# Designing a minibinder against a Hymenobacteraceae SHSP domain-containing protein

Target sequence: MKLIKDKKFLQNIAHYIDVTNTIGGGVVQPQVRLQKGKKEAVLQVLLPSVQVEQCQVLLDKNQLTVMALHRNEDYPVLQAPLFHQEFVLPANVDYAQMRVVHKGHELRVHLPYLPSGPRLLDIEQL

Starting 65-residue minibinder: SYEEALEEFLEIDEELLKASSKIVIDFSPEEDVDYPIKSEEERKKLKKKLEKSFKELEKKYDEEQ

In silico complex, binder last:
């Protein structure tokens, strides 16, 4: 970690604390809704006043992390977490086909269901 | 020292960044589901810790001028 010691840095920390007074909630009350459809579910994360460039969505196995960070250009160590939420996805999601779309003031995480129904299996002779 | 206070501040800040529970997505309910964000009490505690840590950081800065 690089040592930063000056008055401007402290003023930026004070501002950062004011910005993060809604940590996990972002700027205005964030909302999370799961909308189920026939072939997919859509996880809607409403993040008012958050730009798409501030958002990151990470998938690691069945763990989905949605976050938004406010970057400080002068002091990169001060990245205010506007939103950070982890989700555990069910097993019947086709993870390889997941998509994230930003529209308006929300992120939409598309969770396609795995195919279901009868499947004719090949018989292998040894 | 100022350096020690800065390290403590940044550690609390990292805890605050990660201060949320995991939401388990379950397709069993037939209706759409709204998930409440229920980390307000934890966030309030960590924010108080962060503010106290910042006051200590300011104090060490002033003492070492």
């Amino acid at each position: 970690m690089k040592l930063i010691k000056d008055k401007k840095f402290l003023q930026n920390i004070a501002h950062y604390i004011d910005v993060t007074n809604t940590i996990g909630g972002g700027v205005v009350q964030p909302q999370v809704r799961l909308q189920k459809g026939k072939k997919e579910a859509v996880l809607q994360v409403l993040l008012p006043s958050v730009q798409v460039e501030q958002c990151q969505v990470l998938l690691d196995k069945n763990q989905l992390t949605v976050m938004a960070l406010h970057r400080n250009e002068d002091y990169p160590v001060l990245q205010a977490p506007l939103f950070h939420q982890e989700f555990v996805l069910p097993a019947n999601v086709d993870y390889a086909q997941m998509r994230v779309v930003h529209k308006g003031h929300e992120l939409r995480v598309h969770l396609p269901y795995l195919p279901s129904g009868p499947r004719l299996l090949d018989i292998e002779q040894l | 020292s100022y350096e020690e206070a800065l390290e403590e501040f940044l550690e609390i800040d990292e805890e605050l960044l990660k201060a949320s529970s995991k939401i388990v997505i379950d397709f069993s309910p037939e209706e759409d589901v709204d998930y409440p964000i229920k980390s307000e009490e934890e966030r309030k505690k960590l924010k108080k810790k962060l503010e106290k840590s910042f006051k200590e950081l300011e104090k060490k800065y002033d003492e070492e001028q």

The site combined the target's N-terminal tail and helix with the strands around its V32 and F87. The binder's two helices lay against the N-terminal region, while its two short strands paired with the target's. All structures and binding effects described here were computed, with none measured.

Each mutant was made from, and compared with, the current lead, initially the starting design. Residues belong to the binder unless assigned to the target.

## The central loop and its neighbours

For L17M, I25V and D32I, the predicted call was no difference. The smaller V25 kept the loop's contacts with target L34, F87, L89 and P90. I32 gave up the salt bridge to target R33, and M17, in the first helix, exchanged target H84 for L69.

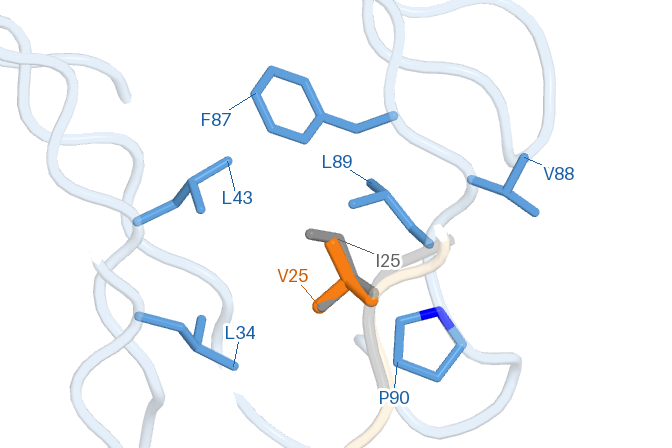
I25V near target L34, F87 and P90, with the old side chain gray, the new one orange and target residues blue. Here and below, any dashes link polar atoms that lie close in one sampled model; only those that persist from model to model count as bonds in the text.

The computed effect of E7L, F27M and Y35K on binding was negative. F27 had occupied a largely hydrophobic pocket including target L34, A41, V93 and L111, none of which methionine reached. K35 lost strand pairing with target V32. Either loss may have outweighed L7's new contact with target L3.

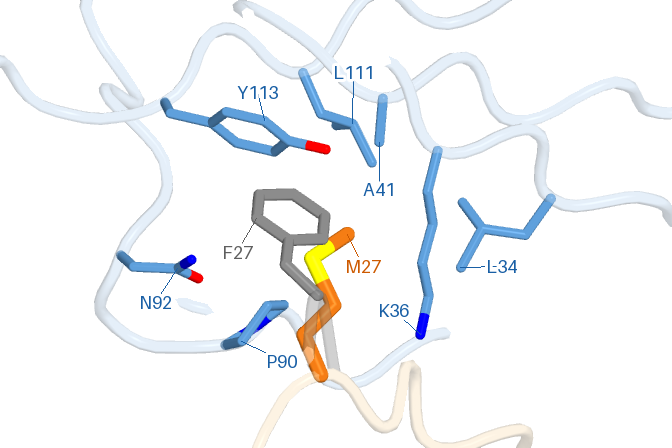
F27M among target L34, A41, P90, L111 and Y113.

With E8K, D13N and I37P, the complex was expected to be far less stable. No reliable binding arrangement emerged. D13 had hydrogen-bonded to target Y16, I37 had touched target V32, and E8 had lacked a steady partner. Proline might have distorted the backbone just after the second strand.

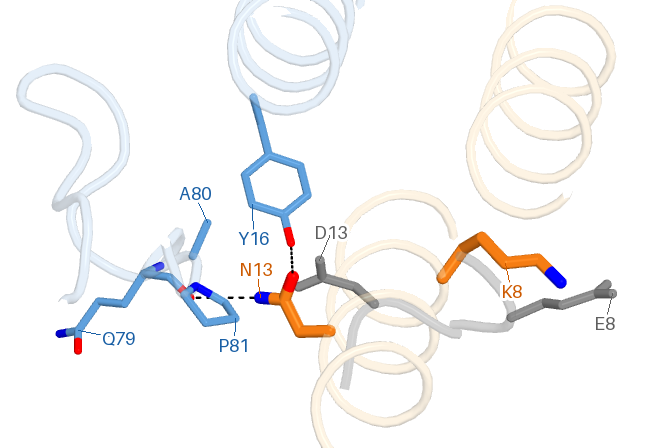
D13N and E8K, shown with target Y16, Q79 and P81.

The modelled grip of the L16F, F27R and V33L mutant loosened greatly, and its placement was uncertain. Putting a charge where F27 had filled a hydrophobic pocket was a plausible cause. However, V33 had paired with target L34, and neither its substitution nor L16F was tested alone.

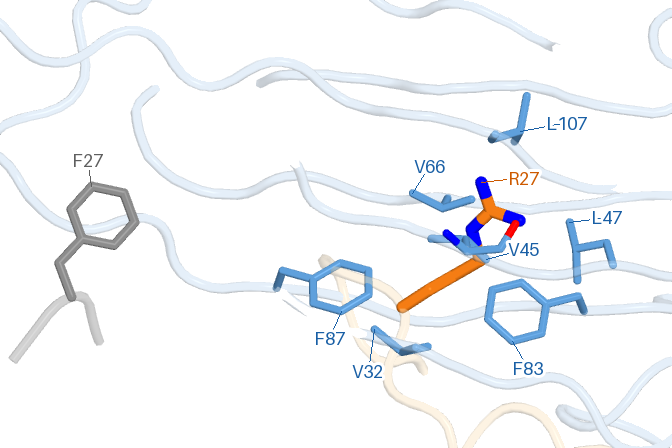
F27R, superimposed on the earlier design's pose, with target V32, F83 and F87.

For L17I, D26T and D32G, the predicted call was far worse, with no dependable pose. L17 had rested against target P81 and H84, D26 had grazed target L34, and D32 had paired with target R33. Because D32I had been tolerated, glycine's flexibility or the accompanying substitutions seemed likelier causes than the missing charge.

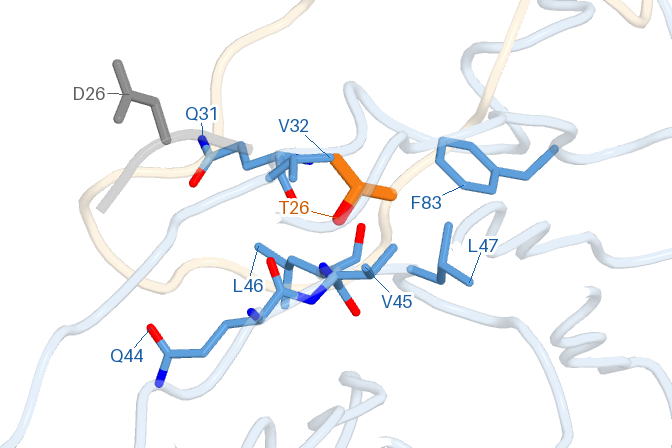
D26T, overlaid on the earlier design's pose, with target Q31, V32 and F83.

## The helices and the target's N-terminal region

The computed effect of L10E, L17Y and E58M was strongly negative. The binder could not be placed reliably. Glutamate may have suited L10's nonpolar partner, target M1, poorly, and tyrosine may have crowded target P81. E58 had only brushed the target's L10.

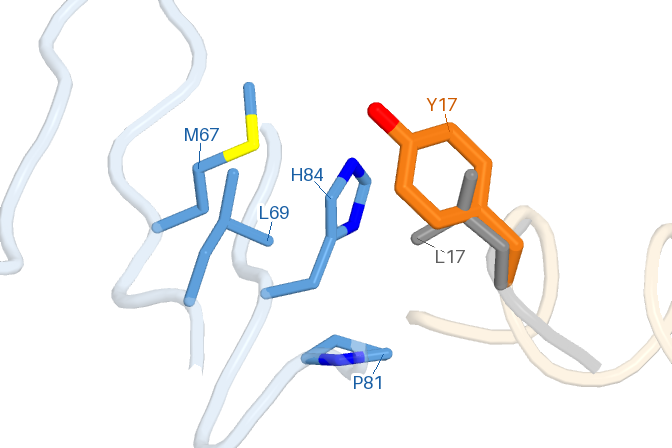
L17Y with target M67, L69, P81 and H84.

Once the binder acquired L6H, L10F and P36L, the complex was predicted to be more stable. In the first helix, L6 had touched target M1 and F9, whereas H6 lay against target L3 and hydrogen-bonded to the backbone of target I4. The larger F10 kept target M1 and also reached target F9, V77 and L78, plausibly bridging two hydrophobic patches. L36 made no steady contact. This mutant became the current lead.

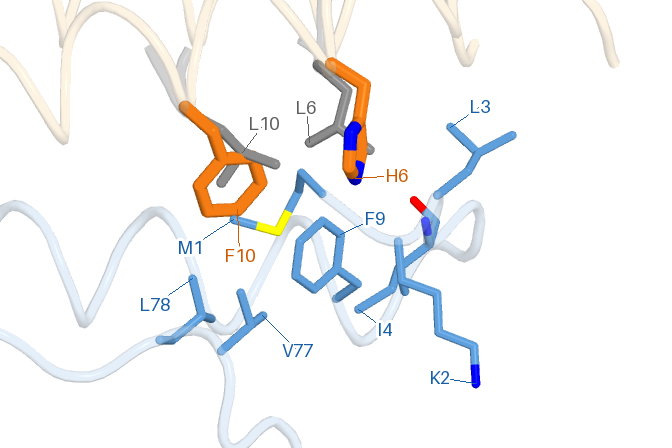
L6H and L10F with target M1, L3, I4, F9, V77 and L78.

The modelled grip of the D13H, K47I and Y61F mutant tightened. H13 retained aspartate's contacts with target Y16 and added a hydrogen bond to the backbone of target V77, probably because histidine can act as a donor. In the second helix, I47 replaced a hydrogen bond to target T20's backbone with packing. F61 kept tyrosine's packing but lost its bond to target K7's backbone. All three substitutions were carried into the current lead.

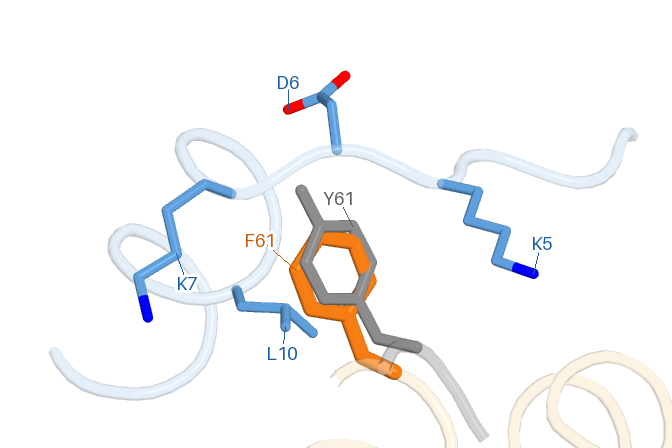
Y61F with target K5, D6, K7 and L10, the old binder superimposed on the new pose.

For H6L, F10L and V33T, the predicted call was no difference. The reversions removed the bond to target I4 and the packing against target V77 and L78, while T33 preserved backbone pairing with target L34. The contacts did not explain why these losses were tolerated. The current lead stayed.

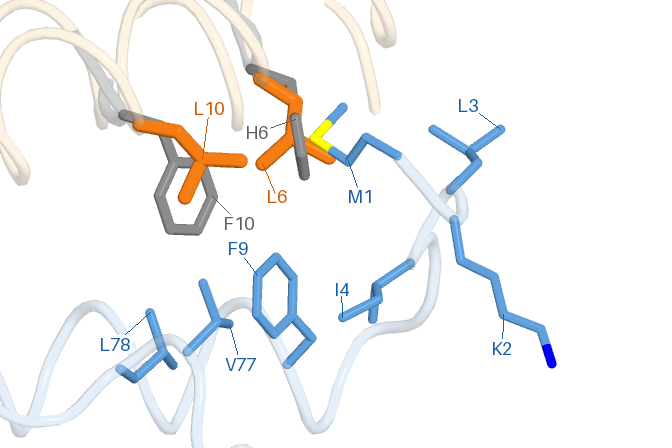
H6L and F10L with target M1, I4, F9, V77 and L78.

## The first helix and the strand edges

The computed effect of H13R, I25V and D34E was negative. R13 bonded to the backbones of target V77 and Q79 but left target Y16. E34 still touched target R33, without the salt bridge. V25 again kept its contacts, pointing suspicion toward the other two substitutions.

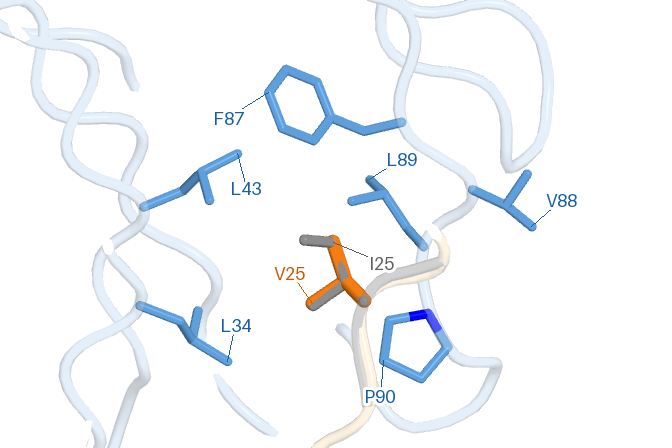
I25V with target L34, F87, V88, L89 and P90.

With Y2F, F10L and H13L, the complex was expected to be far less stable. Lacking a hydroxyl, F2 lost the bond to target I4's backbone. L10 reached only target M1, and nonpolar L13 lost the bonds to target Y16 and V77. The first helix had probably surrendered too many anchors together.

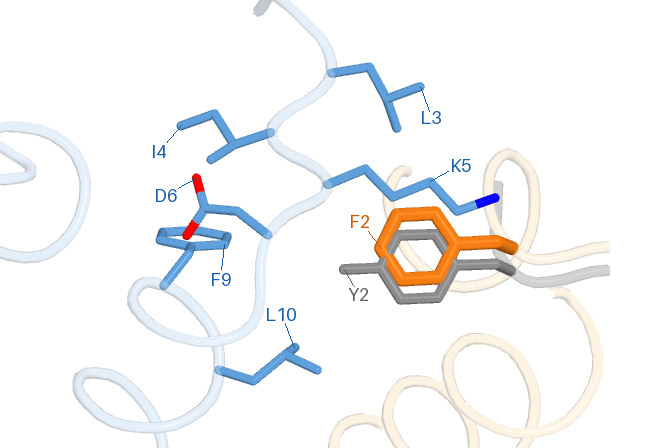
Y2F beside target L3, I4 and K5.

The modelled grip of the S21V, V24D and I37N mutant loosened. V21 lost serine's side-chain bond to target Q85 and its backbone pairing with target E86. D24 scarcely reached target V88, which valine had covered. N37 traded packing against target P30, Q31, V32 and F83 for a bond to that proline's backbone, apparently a poor exchange on a mostly nonpolar patch.

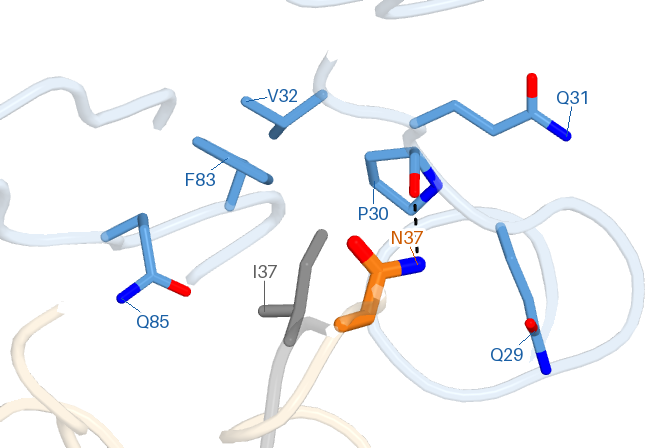
I37N with target P30, Q31, V32 and F83.

For E3D, S21E and D32L, the predicted call was far worse. E3 had touched target L3, S21 had bonded to target Q85 and E86, and D32 to target R33 and K36. Glutamate may have fitted badly at the entrance to the first strand, but there was no trustworthy pose to confirm this.

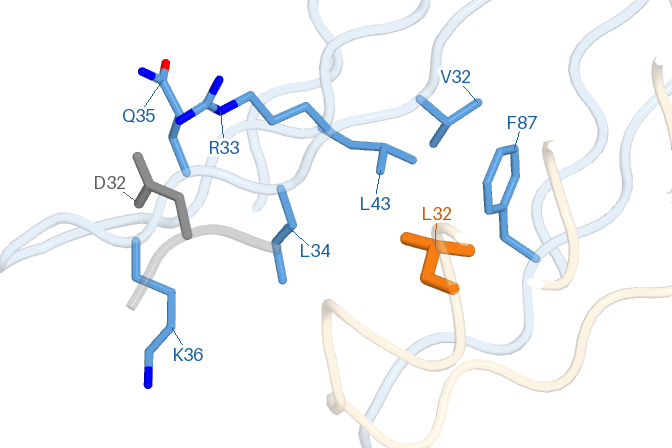
D32L, superimposed on the earlier design's pose, with target R33, Q35 and K36.

## Along the target's helix

The computed effect of F10L, D32V and F61Y was strongly negative, leaving the binder's position unresolved. The substitutions removed the ring that met target V77 and L78 and the charge facing target R33, and restored a hydroxyl near target K7. Similar residues had been tolerated earlier, so the cause remained unclear.

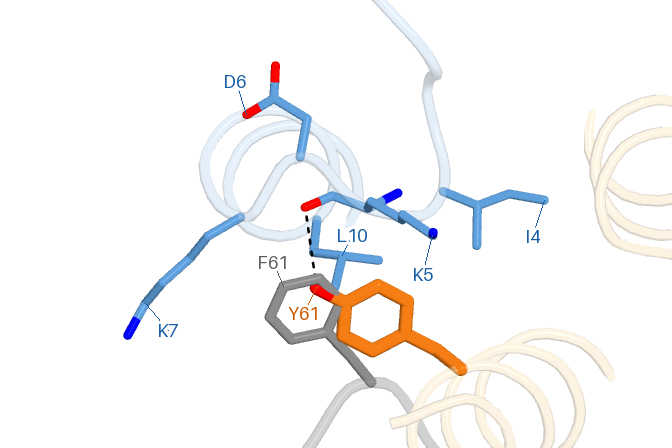
F61Y beside target K5, D6, K7 and L10.

Given E3R, F54L and F61V, the complex was predicted to be about as stable as before. R3 still touched target L3, and L54 kept target L10, I13, A14 and I17, suggesting that this hydrophobic face did not require a ring. V61 lost target D6 and K7, perhaps offset by new packing from F9 and L50. The current lead was retained.

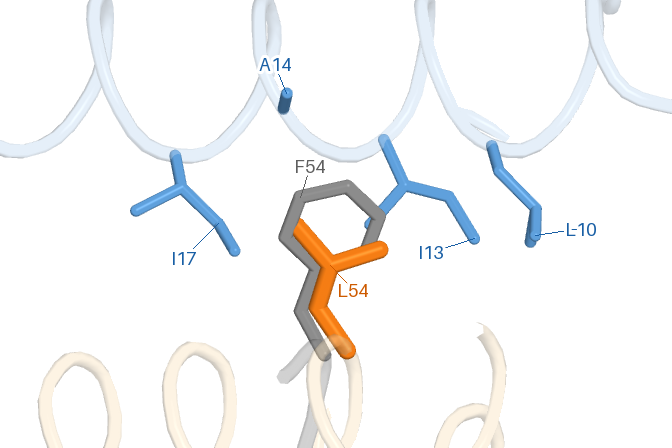
F54L against target L10, I13, A14 and I17.

The modelled grip of the H13D, S20T and S21H mutant loosened greatly. D13 kept a hydrogen bond to target Y16 but lost the packing there and the bond to target V77. T20 left target H84, and H21 kept only its backbone bond to target Q85. Both the helix and the adjoining loop appeared less well anchored.

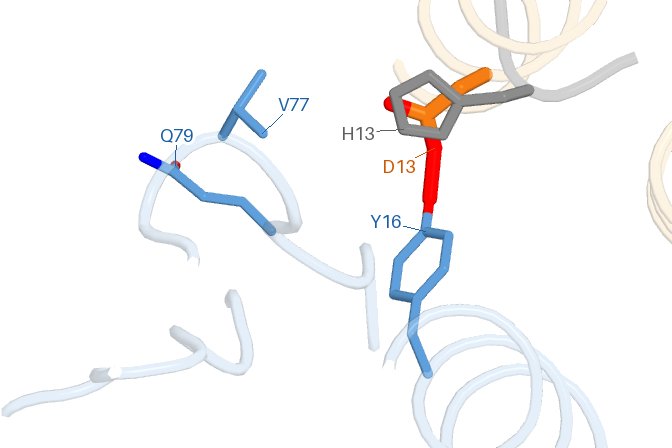
H13D with target Y16, V77 and Q79.

## The whole interface

The best design carried L6H, L10F, D13H, P36L, K47I and Y61F, and was predicted, with a confidently modelled interface, to bind far better than the start.

Final sequence: SYEEAHEEFFEIHEELLKASSKIVIDFSPEEDVDYLIKSEEERKKLIKKLEKSFKELEKKFDEEQ

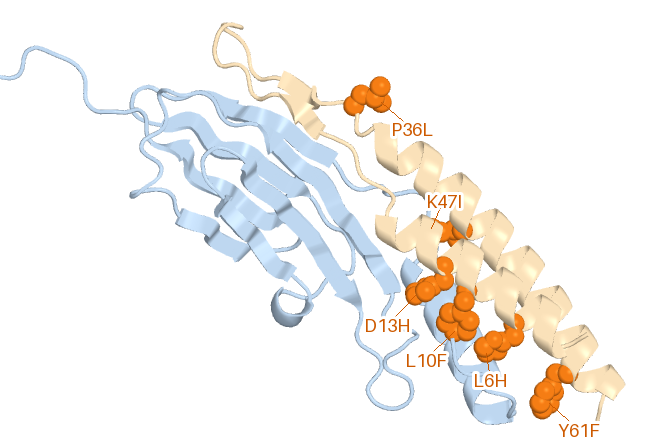
The final complex, with the target pale blue, the binder pale orange and side chains differing from the start as orange spheres.

Because substitutions came in groups, individual preferences remained inferences. In the first helix, the predictions favored histidine at 13, linking target Y16 and V77, and tyrosine at 2, bonding to target I4. H6 and F10 extended the contacts, although their joint reversion was tolerated. In the middle, they favored an aromatic F27, a small polar S21, D34 opposite target R33, hydrophobic residues at 23, 24, 25 and 37, and intact pairing along both strands. Nonpolar side chains suited 47, 54 and 61, and smaller ones were tolerated at 25, 54 and 61. The predictions argued against replacing H13, S21 or F27, and against putting proline or a polar side chain at 37.